# A nanobody against a NIPSNAP domain protein

A glutamate on a helix, its charge set among leucine, methionine and tryptophan side chains, marks the site examined here. The target is a NIPSNAP domain-containing protein from a Chloroflexota bacterium, and the binder is a nanobody. All structures and binding outcomes are computer predictions, not measurements.

Target sequence: MGEYCSVRVWHLKTGASTAELEVLAASGIAEMHRWIPGLQQLSLVRLPQAQYLMISVFSSYQAYTFWRQVEEEGPDYWERYASVLMHWEQLVRLADEFHGDFIPLQHSPDLEREEPRKSI

Starting nanobody: QVQLQESGGGLVQAGGSLRLSCAASGNILRRYSMGWYRQAPGKEREFVAGILASYTLYADSVKGRFTISRDNAKNTVYLQMNSLKPEDTAVYYCAADRFHYADEYWGQGTQVTVSS

The predicted pose of the binder on its target:
Amino acid sequence: MGEYCSVRVWHLKTGASTAELEVLAASGIAEMHRWIPGLQQLSLVRLPQAQYLMISVFSSYQAYTFWRQVEEEGPDYWERYASVLMHWEQLVRLADEFHGDFIPLQHSPDLEREEPRKSI
Amino acid sequence: QVQLQESGGGLVQAGGSLRLSCAASGNILRRYSMGWYRQAPGKEREFVAGILASYTLYADSVKGRFTISRDNAKNTVYLQMNSLKPEDTAVYYCAADRFHYADEYWGQGTQVTVSS
């Protein structure tokens, strides 16, 4: 039942525009992820020193692994979104990547009505 | 692991043409962004042209004169350079970037010299 998170750390290349990056993220990157099964959240965080975090939250580990398979094996995916990906690459370099269980720390009224499931 | 080797550089008169090749020693997957960069003496390395799948991208300074292409069967990327100018004189590097793995691979470069 656990949600799963991917965090990619992007470093802005010398001379690249933050405004151009944020427009491309809002229109291009967001659109290419709109239809990914199980993707619940996609966020961009601007950090100091010309860095950004891209945070993706998936409904399950299986949803995350499906998304990774599309990125790795999907020739139609690369063909369809090559323009967005090429422009993204001209603005930023992937500096690091992390993924793991997503553990929300705030209570939801709906979550409080459900009993926790036992670990397997 | 990808290893890249450029070839096709040389001396050419202004207005002339050259074709650069970049041979890869591993399978270049469709998701690799392949590109050409150049560095003139005393200047920073700059983007020239790139290709991902069937999409191509060019620096403004070379649009209409340079064409990037790829032959997947030969694991080779080409840069056709036409209407060459002295300002195009540089070491040209082939590069490969695997978008979601923080991996960059670079060739050793090939010299292009355009005489007036």

Numbering runs sequentially along each chain and follows no antibody scheme. The glutamate, target Glu89, meets the nanobody's Ser33 in CDR1 and Asp97 in CDR3, the first and third binding loops. CDR2 lies along the target's helical stretch from Trp78 to His87. Each mutant is built on and compared with the reference, the best design so far, which is initially the starting nanobody. All mutations are in the binder.

## Asp97Gly + Phe99Arg

In CDR3, Asp97 holds its negative charge close to target Glu89, while Phe99 rests against target Trp78 and Leu85. The mutant is a poorer predicted binder and is set aside. Gly97 makes no lasting contact, Arg99 reaches Trp78, Leu85 and Glu89, and binder Tyr55 loses target His87. Any relief of repulsion may be outweighed by the missing side chain or by a charge on nonpolar surface.

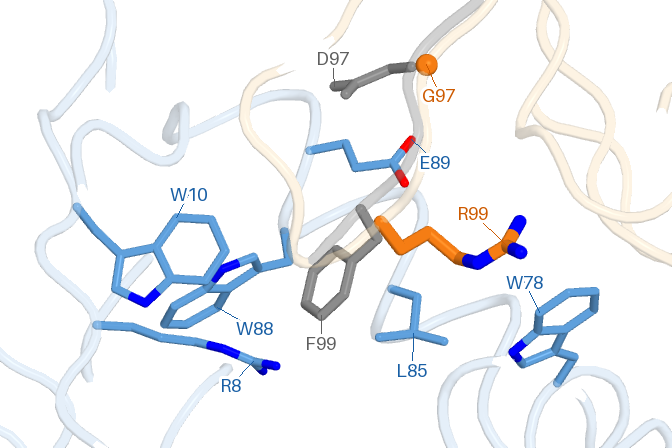
Phe99Arg and Asp97Gly near target Trp78, Leu85 and Glu89, with old side chains gray, new ones orange and target residues blue. These views use one predicted model apiece and draw its polar contacts as dashes; the description keeps to bonds found in a majority of the models.

## Phe99Val + His100Leu + Tyr101Phe

Along CDR3, Phe99 covers target Trp78 and Leu85, His100 touches Arg8 and Glu71, and Tyr101 hydrogen-bonds to Glu72. Replacing all three gives a better predicted binder, which becomes the reference. Val99 meets Leu85 and Glu89, and Phe101 leans on Glu72. Leu100 contacts Glu71 and Leu85, and its backbone hydrogen-bonds to Arg8. The less polar loop may seat better, though no single mutation can take the credit.

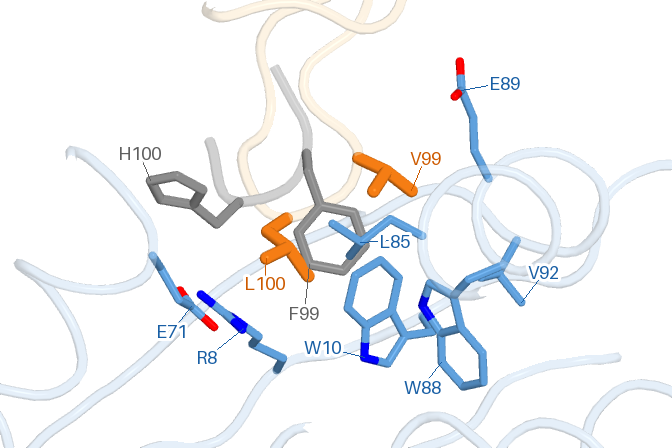
His100Leu and Phe99Val with target Arg8, Glu71, Leu85 and Glu89.

## Arg31Asn + Leu57Glu + Asp97Glu

Arg31 in CDR1 lies against target Trp78, Leu57 in CDR2 against Met86 and His87, and Asp97 beside Glu89. Predicted binding is essentially unchanged, and the reference stays. Asn31 hydrogen-bonds to the backbone of target Glu72, and Glu57 to His87. Glu97 forms a salt bridge with target Lys13 but remains near Glu89. Packing lost by binder Phe47, Leu52 and Tyr55 may offset the gains.

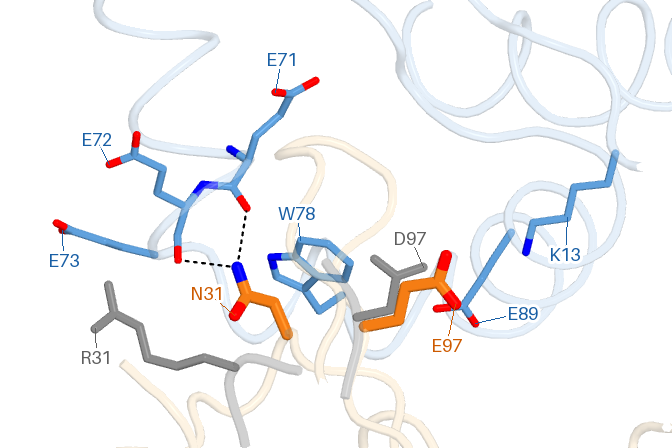
Arg31Asn and Asp97Glu with target Lys13, Glu72, Trp78 and Glu89.

## Ala53Leu + Arg98Phe + Phe101Tyr

Ala53 in CDR2 touches target Glu79. In CDR3, Arg98 grazes target Glu72 and Phe101 rests on it. This combination is a poorer predicted binder and is dropped. Leu53 adds target Trp78 and Tyr101 hydrogen-bonds to target Glu71, while Phe98 finds no stable partner. These contacts do not explain the decline, although removing a positive charge near an acidic patch could contribute.

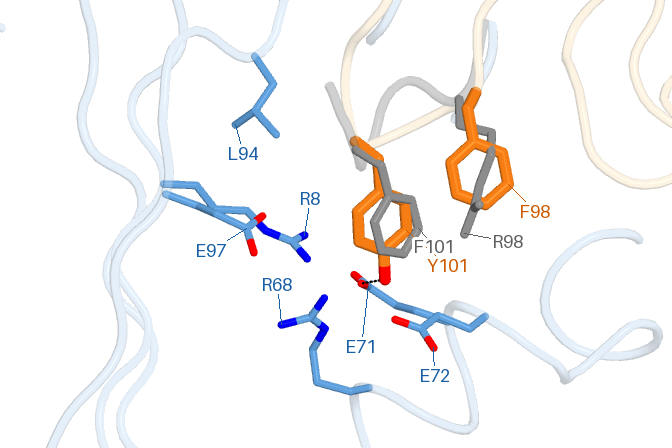
Phe101Tyr and Arg98Phe with target Arg68, Glu71 and Glu72.

## Leu100Arg + Ala102Gln + Glu104Thr

Leu100 engages target Arg8, Glu71 and Leu85. Further along CDR3, Ala102 brushes target Leu94, and Glu104 pairs with target Arg93. As a predicted binder the mutant is about level with the reference, which is retained. Arg100 adds target Trp10 but loses the backbone bond to Arg8. Gln102 hydrogen-bonds to the target backbone at Leu94 and Ala95, while Thr104 gives up the salt bridge. Gains and losses appear to cancel.

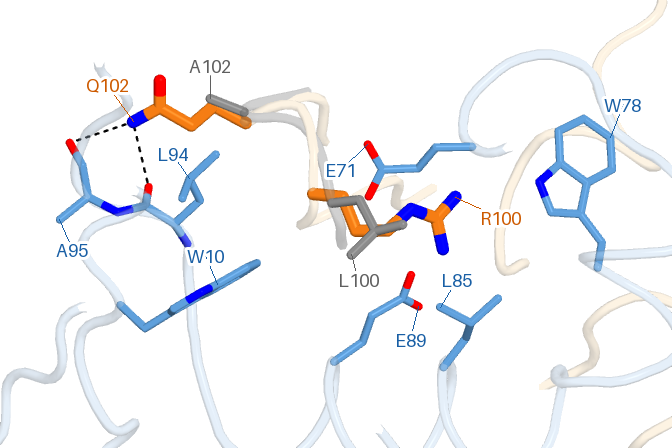
Leu100Arg and Ala102Gln with target Trp10, Glu71, Leu94 and Ala95.

## Ala53Gly + Asp97Ile

Ala53 sits against target Glu79, and Asp97 still faces the like charge of Glu89. The result is a far better predicted binder, and both mutations carry forward. Gly53 only skims Glu79, while Ile97 lies against Glu89. Binder Val99 trades target Leu85 for Trp10, and Leu100 and Ala102 gain packing against target Arg8 and Leu94, respectively. Isoleucine plausibly removes repulsion while preserving contact, which glycine at 97 does not, but Gly53 may also contribute.

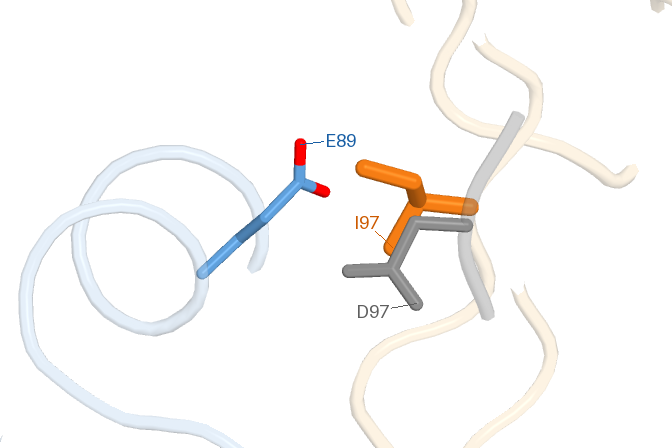
Asp97Ile beside target Glu89.

## Tyr55Phe + Leu100Tyr

Tyr55 in CDR2 spans target Ala82, Ser83, Met86 and His87. Leu100 fits among target Arg8, Trp10, Glu71 and Leu85. The pair makes a poorer predicted binder and is not kept. Phe55 preserves the tyrosine's contacts, whereas Tyr100 loses Glu71 while retaining the rest. Position 100 is the likelier cause, perhaps because a rigid ring fits less well than leucine.

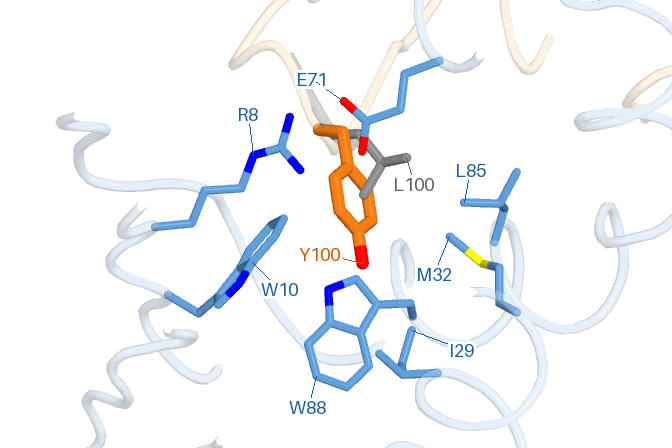
Leu100Tyr with target Arg8, Trp10, Glu71 and Leu85.

## Leu57Glu + Ala102Thr

Leu57 covers target Met86 and His87, and Ala102 touches target Leu94. A far poorer predicted binder results, so the reference stands. Thr102 keeps Leu94, but Glu57 exchanges its packing for a hydrogen bond to target Gln90. Binder Leu52 loses Met86, and Tyr55 loses His87. A loosened CDR2 may be responsible. Glu57 also occurs in an earlier, neutral mutant, where it keeps its packing, so its cost seems to depend on context.

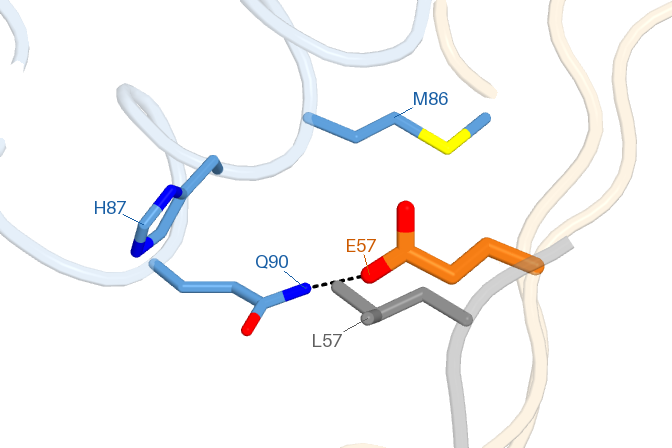
Leu57Glu with target Met86, His87 and Gln90.

## Tyr55Gln + Val99Trp

Tyr55 lies across the target helix from Ala82 to His87, and Val99 nestles among target Trp10, Trp88 and Glu89. The mutant is a far poorer predicted binder and is discarded. No reliable bound arrangement emerges, so new contacts cannot be assigned. Loss of the ring at 55 and crowding at 99 are both plausible causes.

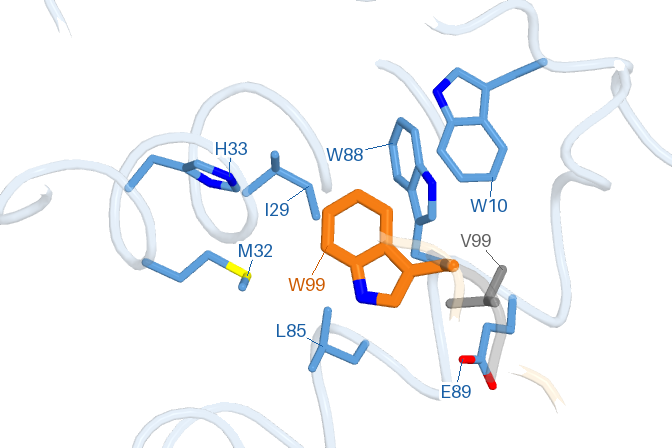
Val99Trp with target Trp10, Trp88 and Glu89.

## Gly50Leu + Val99Leu

Gly50 in CDR2 makes glancing contact with target Met86, while Val99 adjoins Trp10, Trp88 and Glu89. With leucine at both positions, the nanobody is a far poorer predicted binder, and neither mutation is kept. Its placement on the target is uncertain. Either larger side chain might obstruct a close approach.

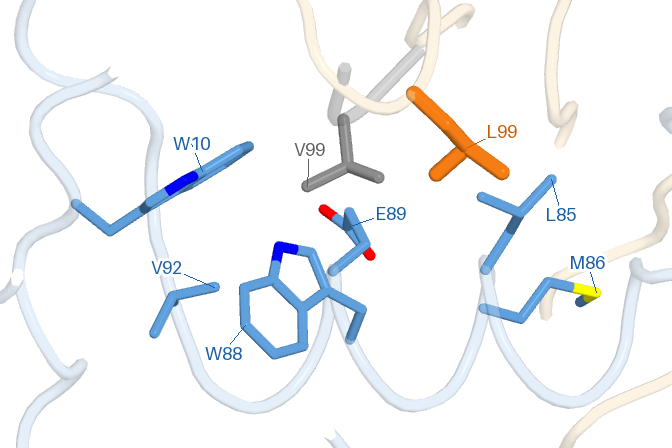
Val99Leu with target Trp10, Leu85, Trp88 and Glu89.

## Tyr55Phe + Ala102Gly + Asp103Glu

Tyr55 contacts target Ala82, Ser83, Met86 and His87. In CDR3, Ala102 meets target Leu94, and Asp103 has no regular partner. This mutant is a better predicted binder and takes over as the reference. Phe55 holds the same surface, suggesting that the hydroxyl is dispensable. Gly102 scarcely reaches Leu94, and Glu103 remains unengaged. The contacts leave the improvement unexplained.

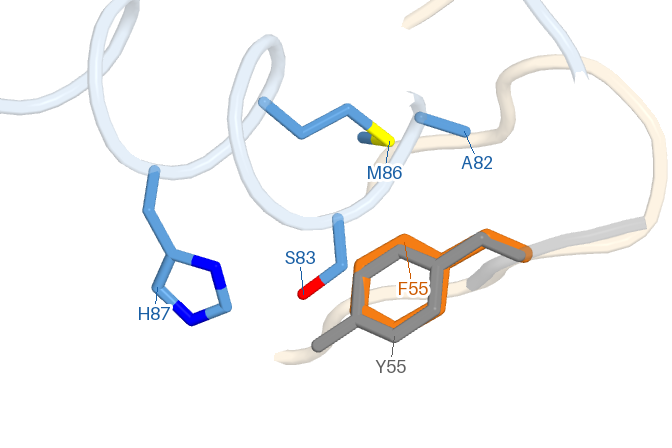
Tyr55Phe with target Ala82, Ser83, Met86 and His87.

## Ser33Leu + Val99Leu

Ser33 hydrogen-bonds to target Glu89, which Val99 also touches, along with Trp10 and Trp88. The double mutant is a far poorer predicted binder, with no dependable docked structure, and is set aside. Leucine cannot replace serine's hydrogen bond and could leave the carboxylate without a partner. Val99Leu also appears in an earlier steep decline, however, so either mutation may be responsible.

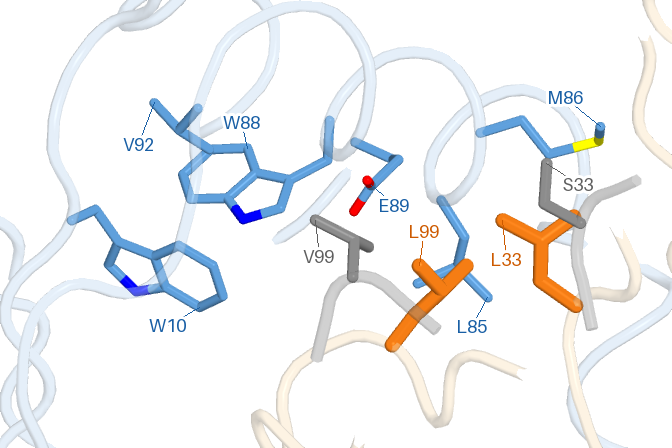
Val99Leu and Ser33Leu with target Trp10, Trp88 and Glu89.

## Ser54Lys + Val99Arg

Ser54 in CDR2 hydrogen-bonds to target Glu79 through both backbone and side chain, and Val99 sits by Trp10, Trp88 and Glu89. Introducing the two positive charges yields a far poorer predicted binder, leaving the reference in place. The complex is too uncertain to show contacts. Opposite charge alone seems insufficient near these glutamates, perhaps because long side chains fit badly in place of short ones.

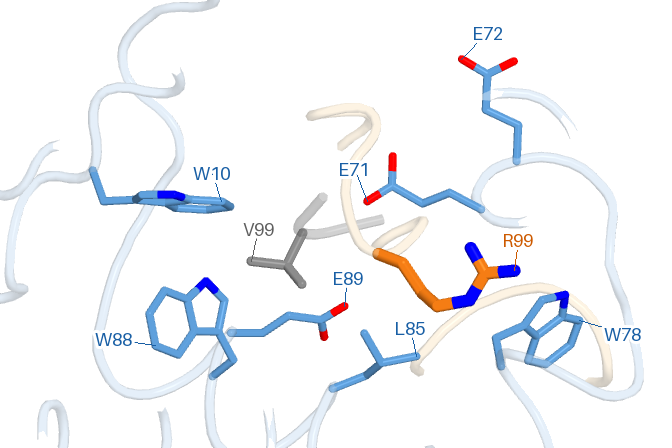
Val99Arg with target Trp10, Trp88 and Glu89.

## Ile51Trp + Gly53Pro + Phe55His

Within CDR2, Ile51 and Gly53 lightly touch target Met86 and Glu79, respectively, and Phe55 covers Ala82, Ser83, Met86 and His87. The mutant is a far poorer predicted binder and is not adopted. Trp51 gains nothing, Pro53 presses on Glu79, and His55 loses Ala82 and His87. Binder Ser54 loses its backbone bond to Glu79, and framework Tyr37 its bond to target Gln90. These losses suggest a displaced loop, possibly constrained by proline.

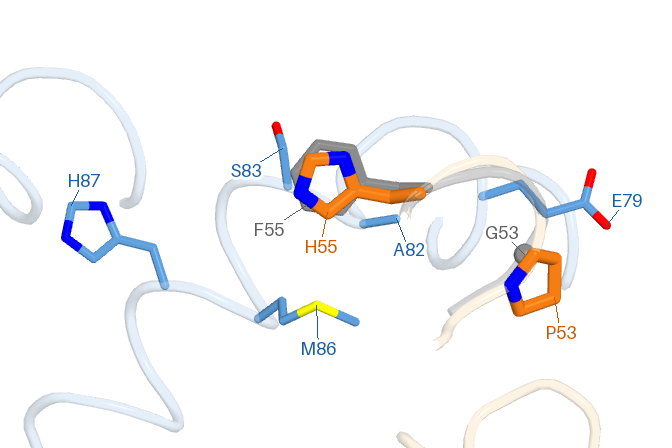
Phe55His and Gly53Pro with target Glu79, Ala82, Met86 and His87.

## Leu52Arg + Ile97His + Phe101Asp

Leu52 in CDR2 occupies a nonpolar patch of target Ala82, Leu85 and Met86. Ile97 contacts target Glu89, and Phe101 spans Glu71, Glu72 and Trp78. These mutations produce a far poorer predicted binder and are dropped. Arg52 exchanges Leu85 for Trp78, His97 keeps Glu89, and Asp101 only brushes target Leu94. The glutamates probably repel the aspartate, and arginine may suit the nonpolar patch poorly.

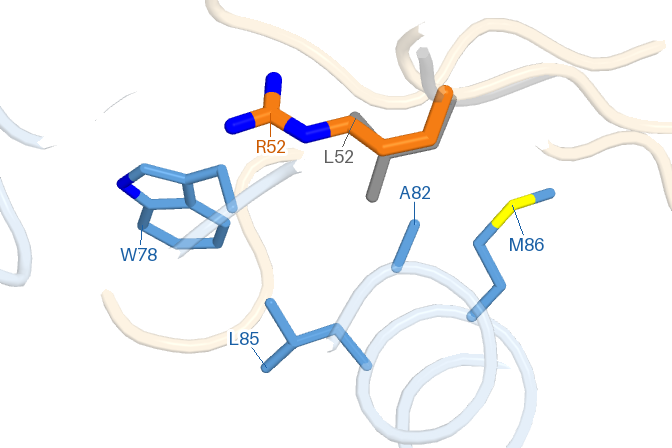
Leu52Arg with target Trp78, Ala82, Leu85 and Met86.

## Phe55Asn + Arg98Val + Gly102Arg

Phe55 lies across the target helix, Arg98 forms a salt bridge with target Glu72, and Gly102 grazes Leu94. The outcome is a far poorer predicted binder, and the reference holds. Asn55 retains only target Ala82, Val98 loses the bridge, and Arg102 adds nothing. Binder Leu100 also loses its backbone bond to target Arg8. Lost ring packing and lost charge pairing may both matter.

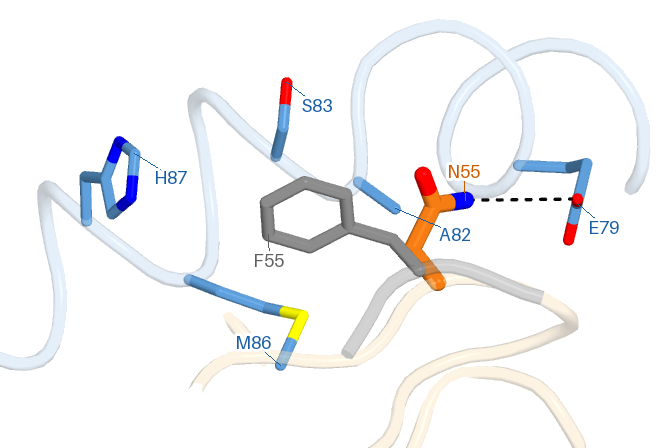
Phe55Asn with target Ala82, Ser83, Met86 and His87.

## Ser54Val + Phe55Asn + Ile97His

Ser54 bonds to target Glu79, Phe55 covers the helix from Ala82 to His87, and Ile97 rests on Glu89. This mutant is a poorer predicted binder and is not retained. Val54 disengages, and Asn55 touches only Ala82. His97 gains a hydrogen bond to Glu89, which apparently cannot make up for the contacts lost in CDR2.

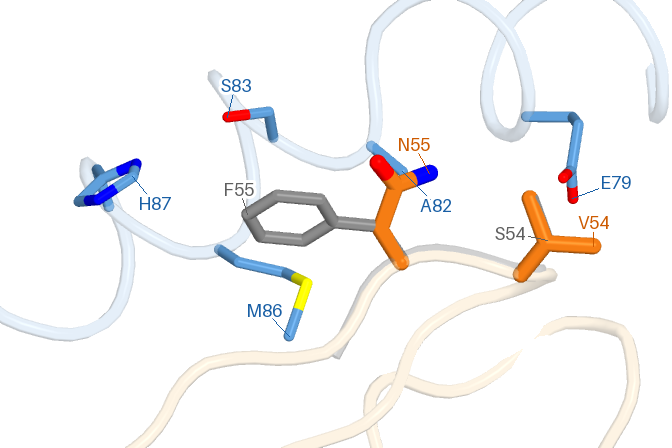
Phe55Asn and Ser54Val with target Glu79, Ala82, Met86 and His87.

## The final design

The best design is the reference reached with Tyr55Phe + Ala102Gly + Asp103Glu. It is a far better predicted binder than the starting nanobody, from which it differs by Ala53Gly + Tyr55Phe + Asp97Ile + Phe99Val + His100Leu + Tyr101Phe + Ala102Gly + Asp103Glu.

Final sequence: QVQLQESGGGLVQAGGSLRLSCAASGNILRRYSMGWYRQAPGKEREFVAGILGSFTLYADSVKGRFTISRDNAKNTVYLQMNSLKPEDTAVYYCAAIRVLFGEEYWGQGTQVTVSS

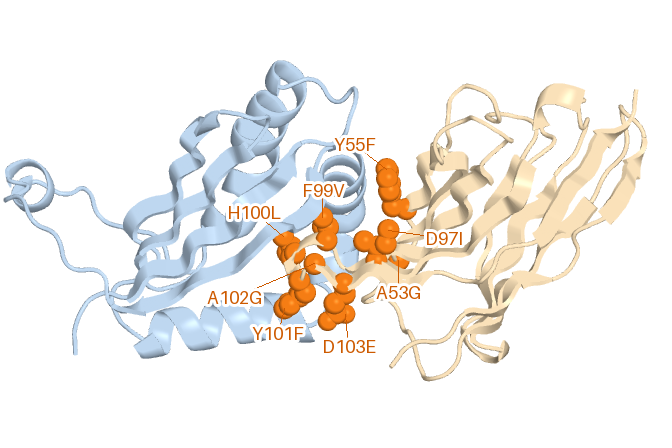
The final complex, with the target pale blue, the binder pale orange and side chains that differ from the start as orange spheres.

## What this target wants from a binder

Around target Glu89, the predictions favor uncharged neighbors: binder Ser33 to supply a hydrogen bond, and Ile97 and Val99 to pack. Val99 also reaches target Trp10 and Trp88. Although the starting loop accommodates phenylalanine at 99, every mutant that enlarges the valine lacks a reliable complex, always with a second mutation present.

Elsewhere in CDR3, the favored arrangement has Leu100 against target Trp10 and Leu85, with its backbone bonded to Arg8, and Phe101 across Glu71, Glu72 and Trp78. Binder Arg31 and Arg98 balance the charge of Glu72.

Along the target helix, the predictions favor nonpolar Leu52 and Leu57 around Met86, a phenylalanine or tyrosine ring at 55, and Ser54 bonded to Glu79. Framework Tyr37 and Phe47 meet target Gln90.

They disfavor combinations that add bulk at binder positions 33, 50 or 99, put smaller polar residues at 55, remove Arg98, or place charge at 52 or acid at 101. Acid at 57 or 97 brings no net predicted gain. Because the mutations come in groups, each of these preferences remains an inference.